Interviewer: The binder covers a patch of helices and loops, with both greasy and acidic side chains, on a Paraburkholderia lysozyme inhibitor LprI-like N-terminal domain-containing protein.

The target's sequence is MIHRTSLILAFMIAPIIAPAKTVYSGKFDYHYFKSPDQYFSGHSAADVAHMCDTGDHATNDDLAQCSHRKFDHAGRALDKILRSAKIKIGSNDRSLKAEGEPLALPYFLKSQDSWAQYRDNECYTETYMMGEAAERYIYFWECMANITQDRVKELQEVLKE

The starting 63-residue minibinder is MVDFRELLHLVIKARRYAEEDGNEKAKEVLEKFKMSGDDPDYTYDDIKELFDEFKELVEENES

Structure prediction before any mutation:
């Protein structure tokens, strides 16, 4: 087996036998990933939390979905604070409109859209910098989770209630 | 848990060692890293071991 493979490499130009690409390479669209709820179907929330917190017996794919789960949790927290922000800014804008001043809400919505594009592009940038590796999706989802958590903290400070 | 941002930095350094210095250990660790995706039994313990290999490599080349 090795002898035949080595012979083929020698006569087929060495780059042809260069390491084959794994499924952890190339471009991807994160929207096509299975959701963590789907992936961990059949496991208790406590068991998932323990595995994700410790790494005990976790595969590479398990850990990627642990980071994805962290992103989903951060995303739900973000959705909640965004609803509060829109209400508060919209209420203040009624006073601004009565005074003939510019409204803030349109800029907040644009800012949030720009932030989401920044997050996605930054995490693709850093993930692609890592190159082909089993860990690439663990890193991607961790990046997504962390930037989203930071946004939640930022909005909590700005909107202090 | 492994600090995956630190892992990124270690990988980038290892690539420099392999490409610029011809460091054979760096090439070996990078190949393990790349081919880990072909191992269906690859687990967090394996990730920790590889992470430590990257750290050891960098320590050797920066001391």
């Amino acid at each position: 087996m090795i002898h035949r493979t080595s012979l083929i490499l020698a006569f087929m130009i060495a780059p042809i036998i260069a390491p084959a690409k794994t499924v952890y390479s190339g471009k991807f669209d994160y929207h096509y990933f299975k959701s963590p709820d789907q992936y961990f179907s059949g496991h208790s929330a406590a068991d998932v939390a323990h595995m994700c917190d410790t790494g005990d017996h976790a595969t590479n794919d398990d850990l990627a979905q642990c980071s994805h789960r962290k992103f989903d949790h951060a995303g739900r927290a973000l959705d909640k604070i965004l609803r509060s922000a829109k209400i508060k800014i919209g209420s203040n804008d009624r006073s601004l409109k009565a005074e003939g001043e510019p409204l803030a809400l349109p800029y907040f919505l644009k800012s949030q859209d720009s932030w989401a594009q920044y997050r996605d592009n930054e995490c693709y940038t850093e993930t692609y910098m890592m190159g082909e590796a089993a860990e690439r999706y663990i890193y991607f989802w961790e990046c997504m989770a962390n930037i989203t958590q930071d946004r939640v903290k930022e909005l909590q400070e700005v909107l202090k209630e | 848990m492994v600090d995956f941002r630190e892992l990124l930095h270690l990988v980038i350094k290892a690539r420099r060692y392999a490409e610029e210095d011809g460091n054979e250990k760096a090439k070996e660790v990078l190949e393990k890293f790349k081919m880990s995706g072909d191992d269906p039994d690859y687990t967090y313990d394996d990730i920790k071991e590889l992470f430590d290999e990257f750290k050891e490599l960098v320590e050797e080349n920066e001391s």

What are we comparing?

Designer: Each mutant is made from the incumbent, the best design so far, and ranked against it. All structures and changes in binding are predicted, not measured.

Interviewer: The start has no reliable pose to read contacts from. What does p.Arg5Lys + p.Ile12Leu, in the binder's first helix, do to binding strength?

Designer: Predicted strength increases greatly, making this the incumbent. Lys5 forms a salt bridge with target Glu126, and Leu12 rests against target Met129. Charge pairing and hydrophobic fit may both help seat the helix.

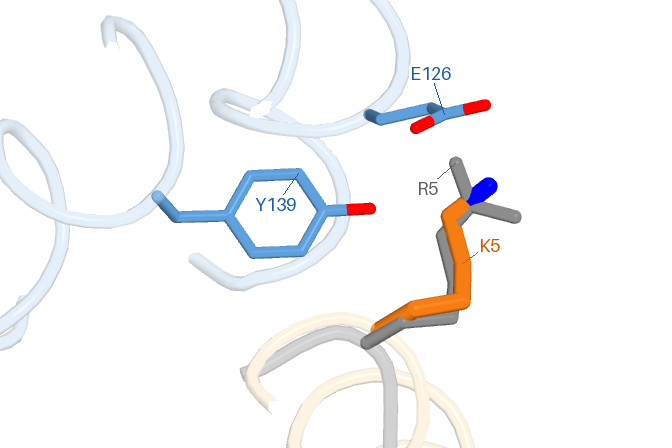
The p.Arg5Lys replacement near target Glu126 and Tyr139, with the old side chain gray, the new orange and target residues blue. Throughout, dashed lines are the polar contacts of just the one model drawn; a bond that most other predictions lack is treated as absent in the text.

Interviewer: Binder Lys5 has that bridge, Gly37 in helix two grazes target Thr22, Tyr24 and Ala134, and Ile47 in helix three meets target Glu135. Which way does p.Lys5Leu + p.Gly37Ile + p.Ile47Ala move binding?

Designer: Sharply downward in the prediction, with no dependable pose. Lost charge, crowding where glycine sat and reduced packing are all possible causes.

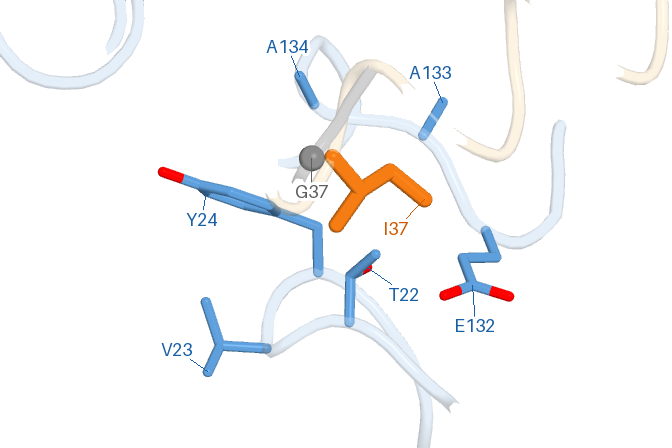
The p.Gly37Ile replacement overlaid on the incumbent's pose, near target Thr22, Tyr24 and Ala134.

Interviewer: How would you characterise p.Thr43Ile + p.Ile47Tyr? The binder's loop residue Thr43 skims target Ala58 and Thr59, while Ile47 meets target Glu135.

Designer: Predicted binding is severely impaired, and placement is uncertain. Tyrosine may be too bulky at 47, though its effect isn't isolated.

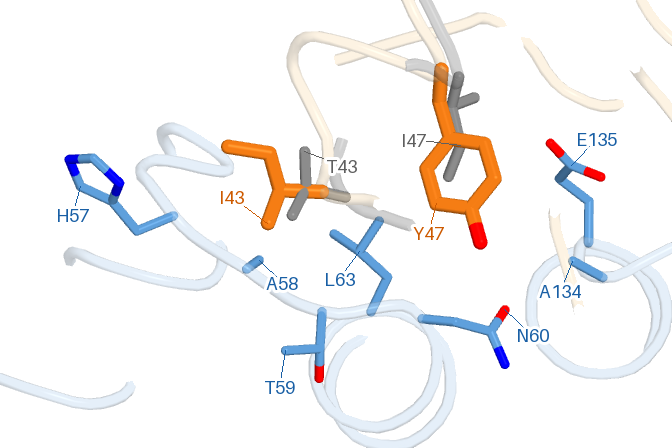
The p.Thr43Ile + p.Ile47Tyr replacements near target Ala58, Thr59, Asn60 and Glu135.

Interviewer: Binder Leu8 nestles among target Glu126, Met129, Met130 and Tyr139. In the loop, binder Tyr42 pairs backbones with target Asn60, contacts Ala134 and hydrogen-bonds to Glu135. What is the impact of p.Leu8Thr + p.Tyr42His?

Designer: Computed strength decreases greatly, and no clear pose emerges. Small, polar threonine probably fills leucine's hydrophobic niche poorly, and histidine may contribute.

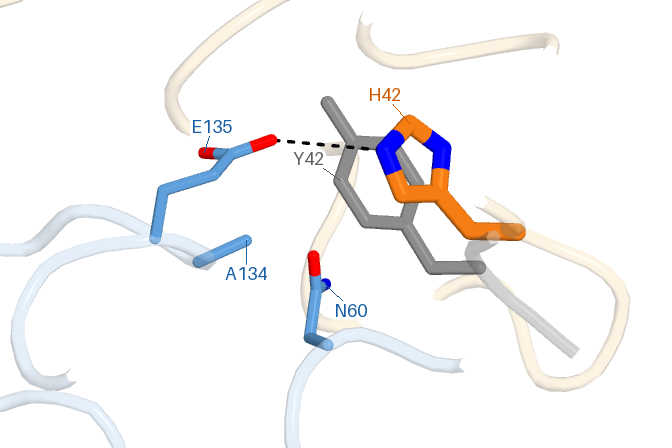
The p.Tyr42His replacement near target Asn60, Ala134 and Glu135.

Interviewer: In binder helix two, Phe33 lies against target Met130, Ala133 and Glu135, and Asp38 brushes target Thr22. Terminal Ser63 has no lasting contact. Where does p.Phe33Tyr + p.Asp38Asn + p.Ser63Arg take binding?

Designer: Downward, as modelled. Tyr33 hydrogen-bonds to target Met130's backbone and still meets Ala133, while contacts at 38 and 63 are unchanged. Binder Ser36 loses its hydrogen bond to target Ala134's backbone, so accommodating the hydroxyl may shift the helix.

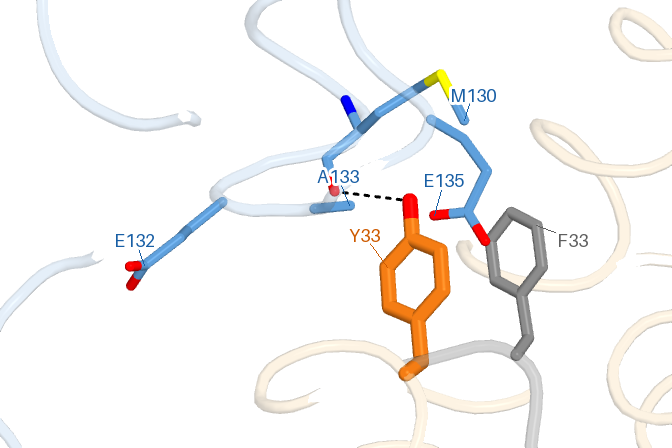
The p.Phe33Tyr replacement near target Met130, Ala133 and Glu135.

Interviewer: Binder Met1 lightly touches target residues 52 to 55 and Leu63, and Asp38 brushes target Thr22. How does p.Met1Asn + p.Asp38Ser fare?

Designer: Expected binding is badly impaired, with no trustworthy pose. Such faint contacts don't explain so large a loss.

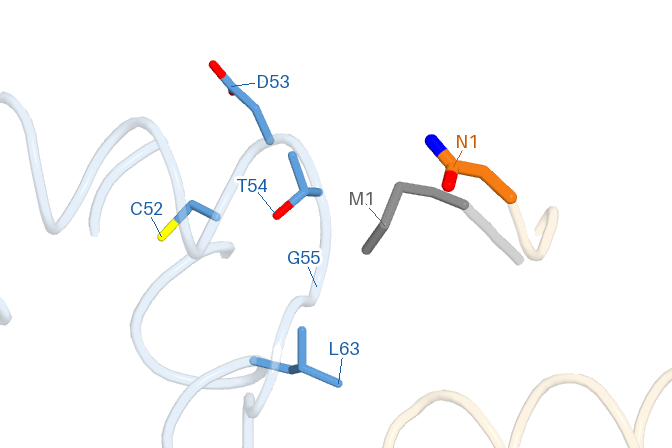
The p.Met1Asn replacement near target Asp53, Thr54 and Leu63.

Interviewer: Binder Phe4 sits against target Glu135, Ile138 and Tyr139, Met35 has no stable partner, and Asp38 just reaches target Thr22. How does p.Phe4Tyr + p.Met35Gln + p.Asp38Tyr affect strength?

Designer: Predicted strength increases greatly, and all three enter the incumbent. Tyr38 leans on target Thr22 and hydrogen-bonds to Glu132. Tyr4 keeps target Ile138 and Tyr139, and Gln35 stays free. Binder Met1 gains packing against target Thr54, while Phe33's contact and Tyr42's hydrogen bond with target Glu135 disappear. Tyr38's longer reach plausibly helps, but this mutant cannot apportion credit.

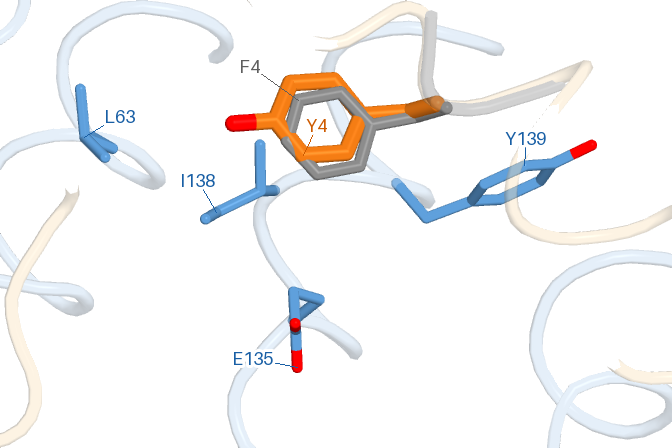
The p.Phe4Tyr replacement near target Glu135, Ile138 and Tyr139.

Interviewer: Binder Tyr42 now holds target Asn60 and Ala134, Thr43 skims target residues 58 to 60, and Ile47 meets target Glu135. Which direction for p.Tyr42Phe + p.Thr43Asn + p.Ile47Thr?

Designer: Steeply downward, by prediction. Phe42 keeps a backbone bond to target Asn60 but loses Ala134, and Asn43 remains peripheral. Thr47 hydrogen-bonds to target Asn60 and Glu135, and binder Tyr4, Phe33 and Ser36 also engage that glutamate. These gains may not repay the lost packing and the cost of burying polar groups.

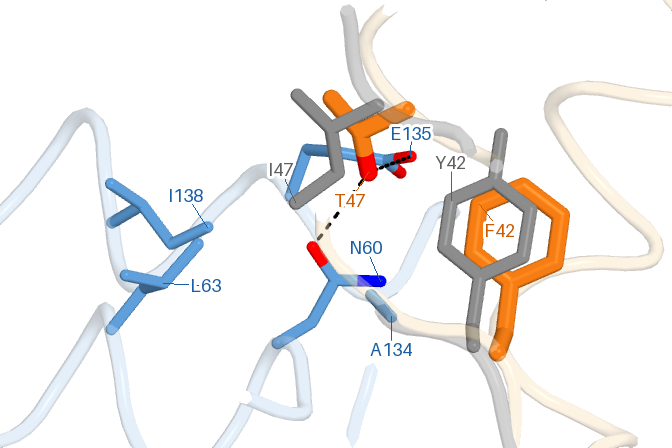
The p.Tyr42Phe + p.Ile47Thr replacements near target Asn60, Ala134 and Glu135.

Interviewer: Binder Phe33 covers target Met130 and Ala133, and Tyr42 holds target Asn60 and Ala134. Characterise p.Phe33Tyr + p.Tyr42Gln.

Designer: Modelled binding is heavily impaired, without a settled pose. Adding polarity at 33 and removing the ring at 42 could both weaken packing.

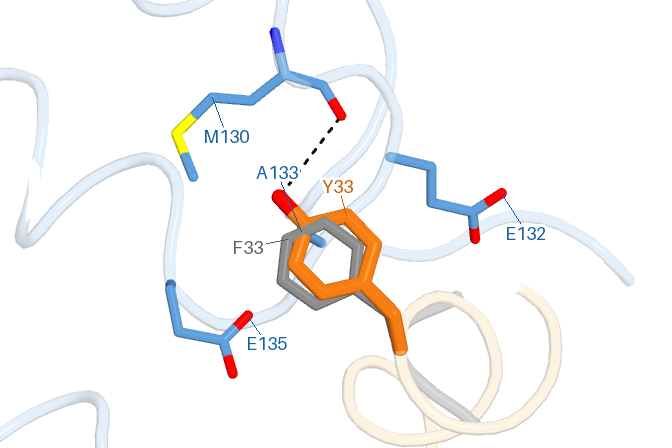
The p.Phe33Tyr replacement near target Met130, Glu132 and Ala133.

Interviewer: Binder Lys5 pairs with target Glu126, and Tyr42 with target Asn60 and Ala134. What happens to strength with p.Lys5Leu + p.Tyr42His?

Designer: It is predicted to fall greatly. Leu5 trades the salt bridge for packing against target Tyr139. His42 keeps tyrosine's contacts and bonds to target Glu135, but binder Ser36 loses its hydrogen bond. The new contacts seem insufficient compensation.

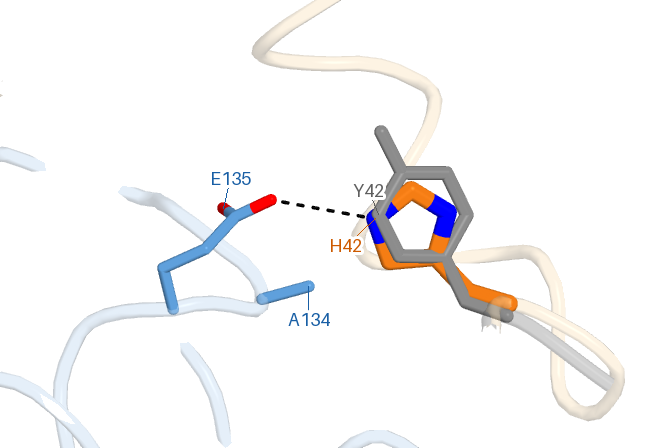
The p.Tyr42His replacement near target Ala134 and Glu135.

Interviewer: Binder Val11, in helix one, grazes target Met130, and Tyr38 engages target Thr22 and Glu132. Which way does p.Val11Ile + p.Tyr38Phe go?

Designer: Computed binding goes far down. Ile11 still only grazes. Phe38 contacts target Ala20 and Thr22 but cannot hydrogen-bond to Glu132, which binder Lys34 also releases. That suggests the hydroxyl matters, although Ile11 may share the blame.

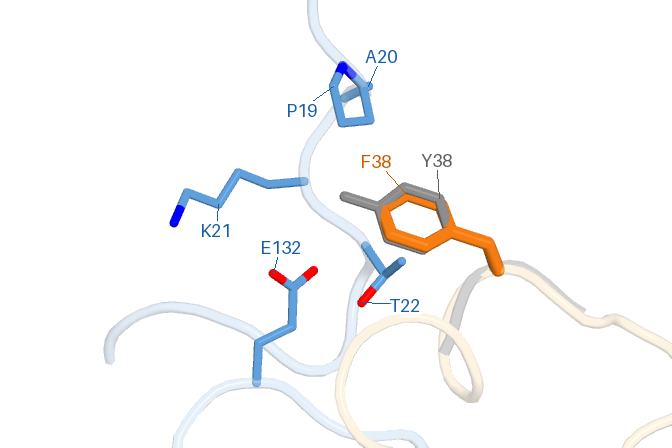
The p.Tyr38Phe replacement near target Ala20, Thr22 and Glu132.

Interviewer: What is the outcome of p.Val11Leu + p.Ser36Asn + p.Tyr42Phe? Val11 grazes target Met130, Ser36 bonds to target Ala134's backbone, and Tyr42 holds target Asn60 and Ala134.

Designer: Strongly impaired binding is predicted. Leu11 presses on target Met130, and Phe42 on target Asn60, Ala134 and Glu135, but the backbone pairing goes. Asn36 disengages, and target Glu132 loses binder Lys34's packing and Tyr38's bond. Extra greasy contact apparently cannot replace those interactions.

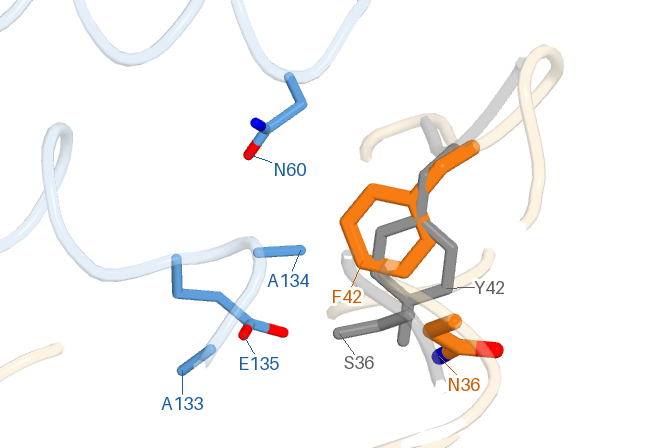
The p.Ser36Asn + p.Tyr42Phe replacements near target Asn60, Ala134 and Glu135.

Interviewer: Binder Leu8 fills its niche by target Met129 and Met130. Tyr44, in helix three, lies on target Gly55 and Leu63 and pairs backbones with Ala58. What impact has p.Leu8Phe + p.Tyr44Gln?

Designer: Expected strength drops steeply, leaving the pose unresolved. Phenylalanine may overfill the niche, while glutamine gives up a broad packing surface.

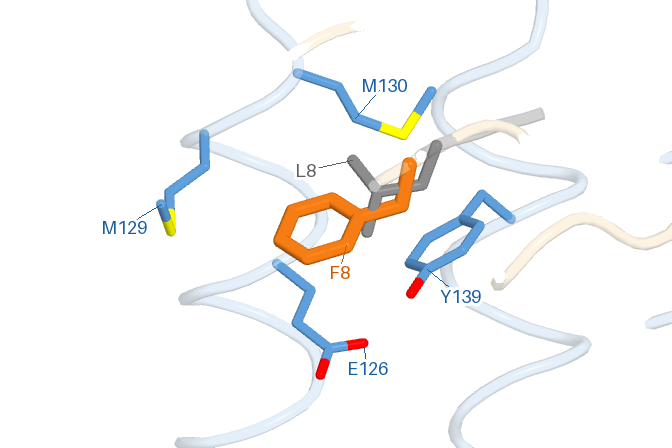
The p.Leu8Phe replacement near target Glu126, Met129, Met130 and Tyr139.

Interviewer: Binder Tyr4 contacts target Ile138 and Tyr139, Lys5 bridges to target Glu126, and Gly37 skims target Thr22, Tyr24 and Ala134. Where does p.Tyr4Leu + p.Lys5Tyr + p.Gly37His send binding?

Designer: Far downward in the prediction, with no convincing placement. As with isoleucine, position 37 may lack room, though both mutants also remove Lys5.

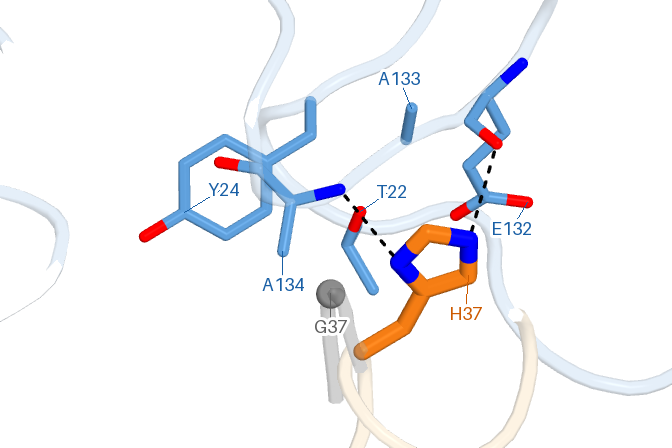
The p.Gly37His replacement near target Thr22, Tyr24 and Ala134.

Interviewer: Binder Met1 lies along target Asp53, Thr54 and Gly55, and Val11 grazes target Met130. How would you describe p.Met1Arg + p.Val11Ile?

Designer: Computed binding is greatly impaired. Arg1 hydrogen-bonds to the backbone of target Cys52 and Asp53, Ile11 meets target Met130, and Phe33 regains target Glu135. However, binder Lys34 loses its packing and Ser36 and Tyr38 their hydrogen bonds, suggesting that helix two is displaced.

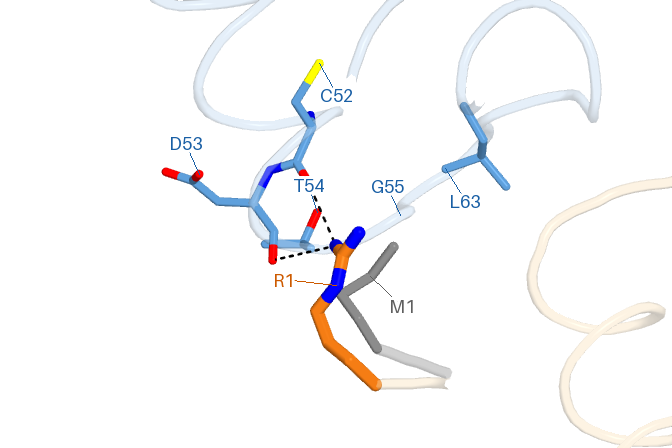
The p.Met1Arg replacement near target Cys52, Asp53 and Thr54.

Interviewer: Binder Tyr4 contacts target Ile138 and Tyr139, and Thr43 skims target residues 58 to 60. What does p.Tyr4Phe + p.Thr43Asn do to strength?

Designer: Predicted strength increases, and this becomes the incumbent. Phe4 keeps target Ile138, Asn43 skims the same residues, and binder Ile47 gains target Asn60, while Lys5's salt bridge disappears. The contacts don't clearly explain the gain, but neither that bridge nor the hydroxyl at 4 appears essential.

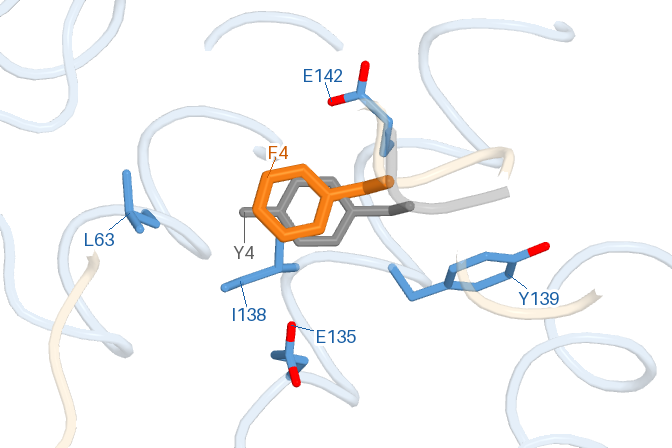
The p.Tyr4Phe replacement near target Ile138 and Tyr139.

Interviewer: Binder Arg15, in helix one, hydrogen-bonds to the backbone of target Met129 and Met130, and Ile47 rests on target Asn60 and Glu135. Which way does p.Arg15Thr + p.Ile47Asn move binding?

Designer: Sharply downward, as modelled, with no reliable pose. Threonine probably cannot reach that backbone, and asparagine sacrifices hydrophobic packing.

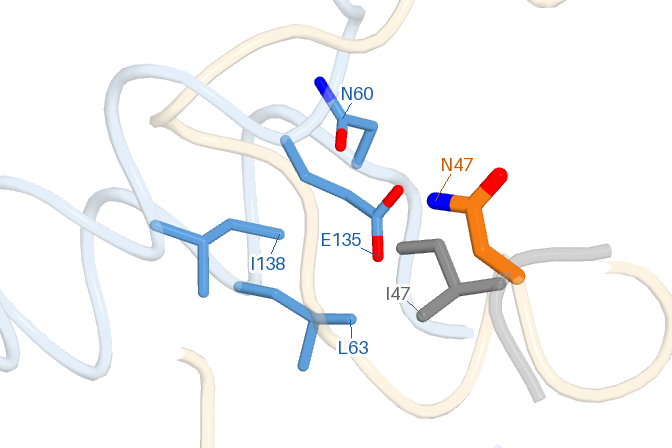
The p.Ile47Asn replacement overlaid on the incumbent's pose, near target Asn60 and Glu135.

Interviewer: Which design ranks highest overall?

Designer: The one carrying p.Arg5Lys + p.Ile12Leu + p.Met35Gln + p.Asp38Tyr + p.Thr43Asn, with position 4 back at phenylalanine. Its predicted binding is far better than the start's, and its interface is confidently modelled.

Its sequence is MVDFKELLHLVLKARRYAEEDGNEKAKEVLEKFKQSGYDPDYNYDDIKELFDEFKELVEENES

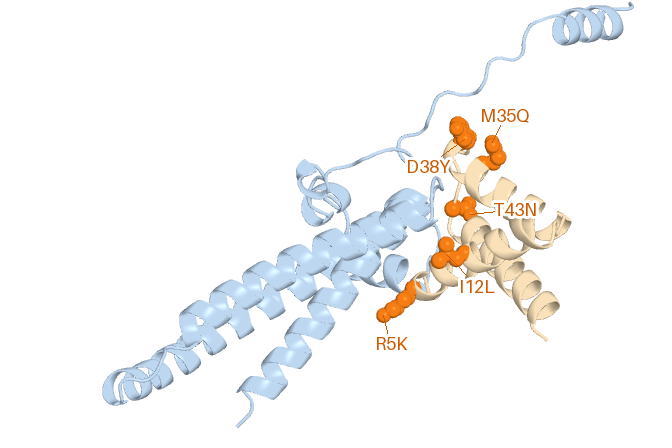
The whole complex, target pale blue and binder pale orange, with side chains differing from the start as orange spheres.

Interviewer: What does this target want from a binder?

Designer: The predictions favor hydrophobic cover for target Met129 and Met130, supplied by binder Leu7, Leu8, Val11, Leu12 and Phe33, with long Arg15 reaching their backbone. Binder Phe4 adds a ring against target Ile138.

In helix two they favor Tyr38, offering both ring and hydroxyl to target Glu132, with Lys34 packing alongside and small Ser36 bonding to target Ala134. Binder Tyr42 and Tyr44 combine aromatic packing with backbone bonds to target Asn60 and Ala58, and branched, nonpolar Ile47 fits against target Asn60 and Glu135.

They disfavor bulk at binder position 37, resizing Leu8, a hydroxyl at 33, replacing Tyr42 or Ile47, and new contacts that cost helix two its hydrogen bonds. Since every mutant combines replacements, each single-position preference remains an inference.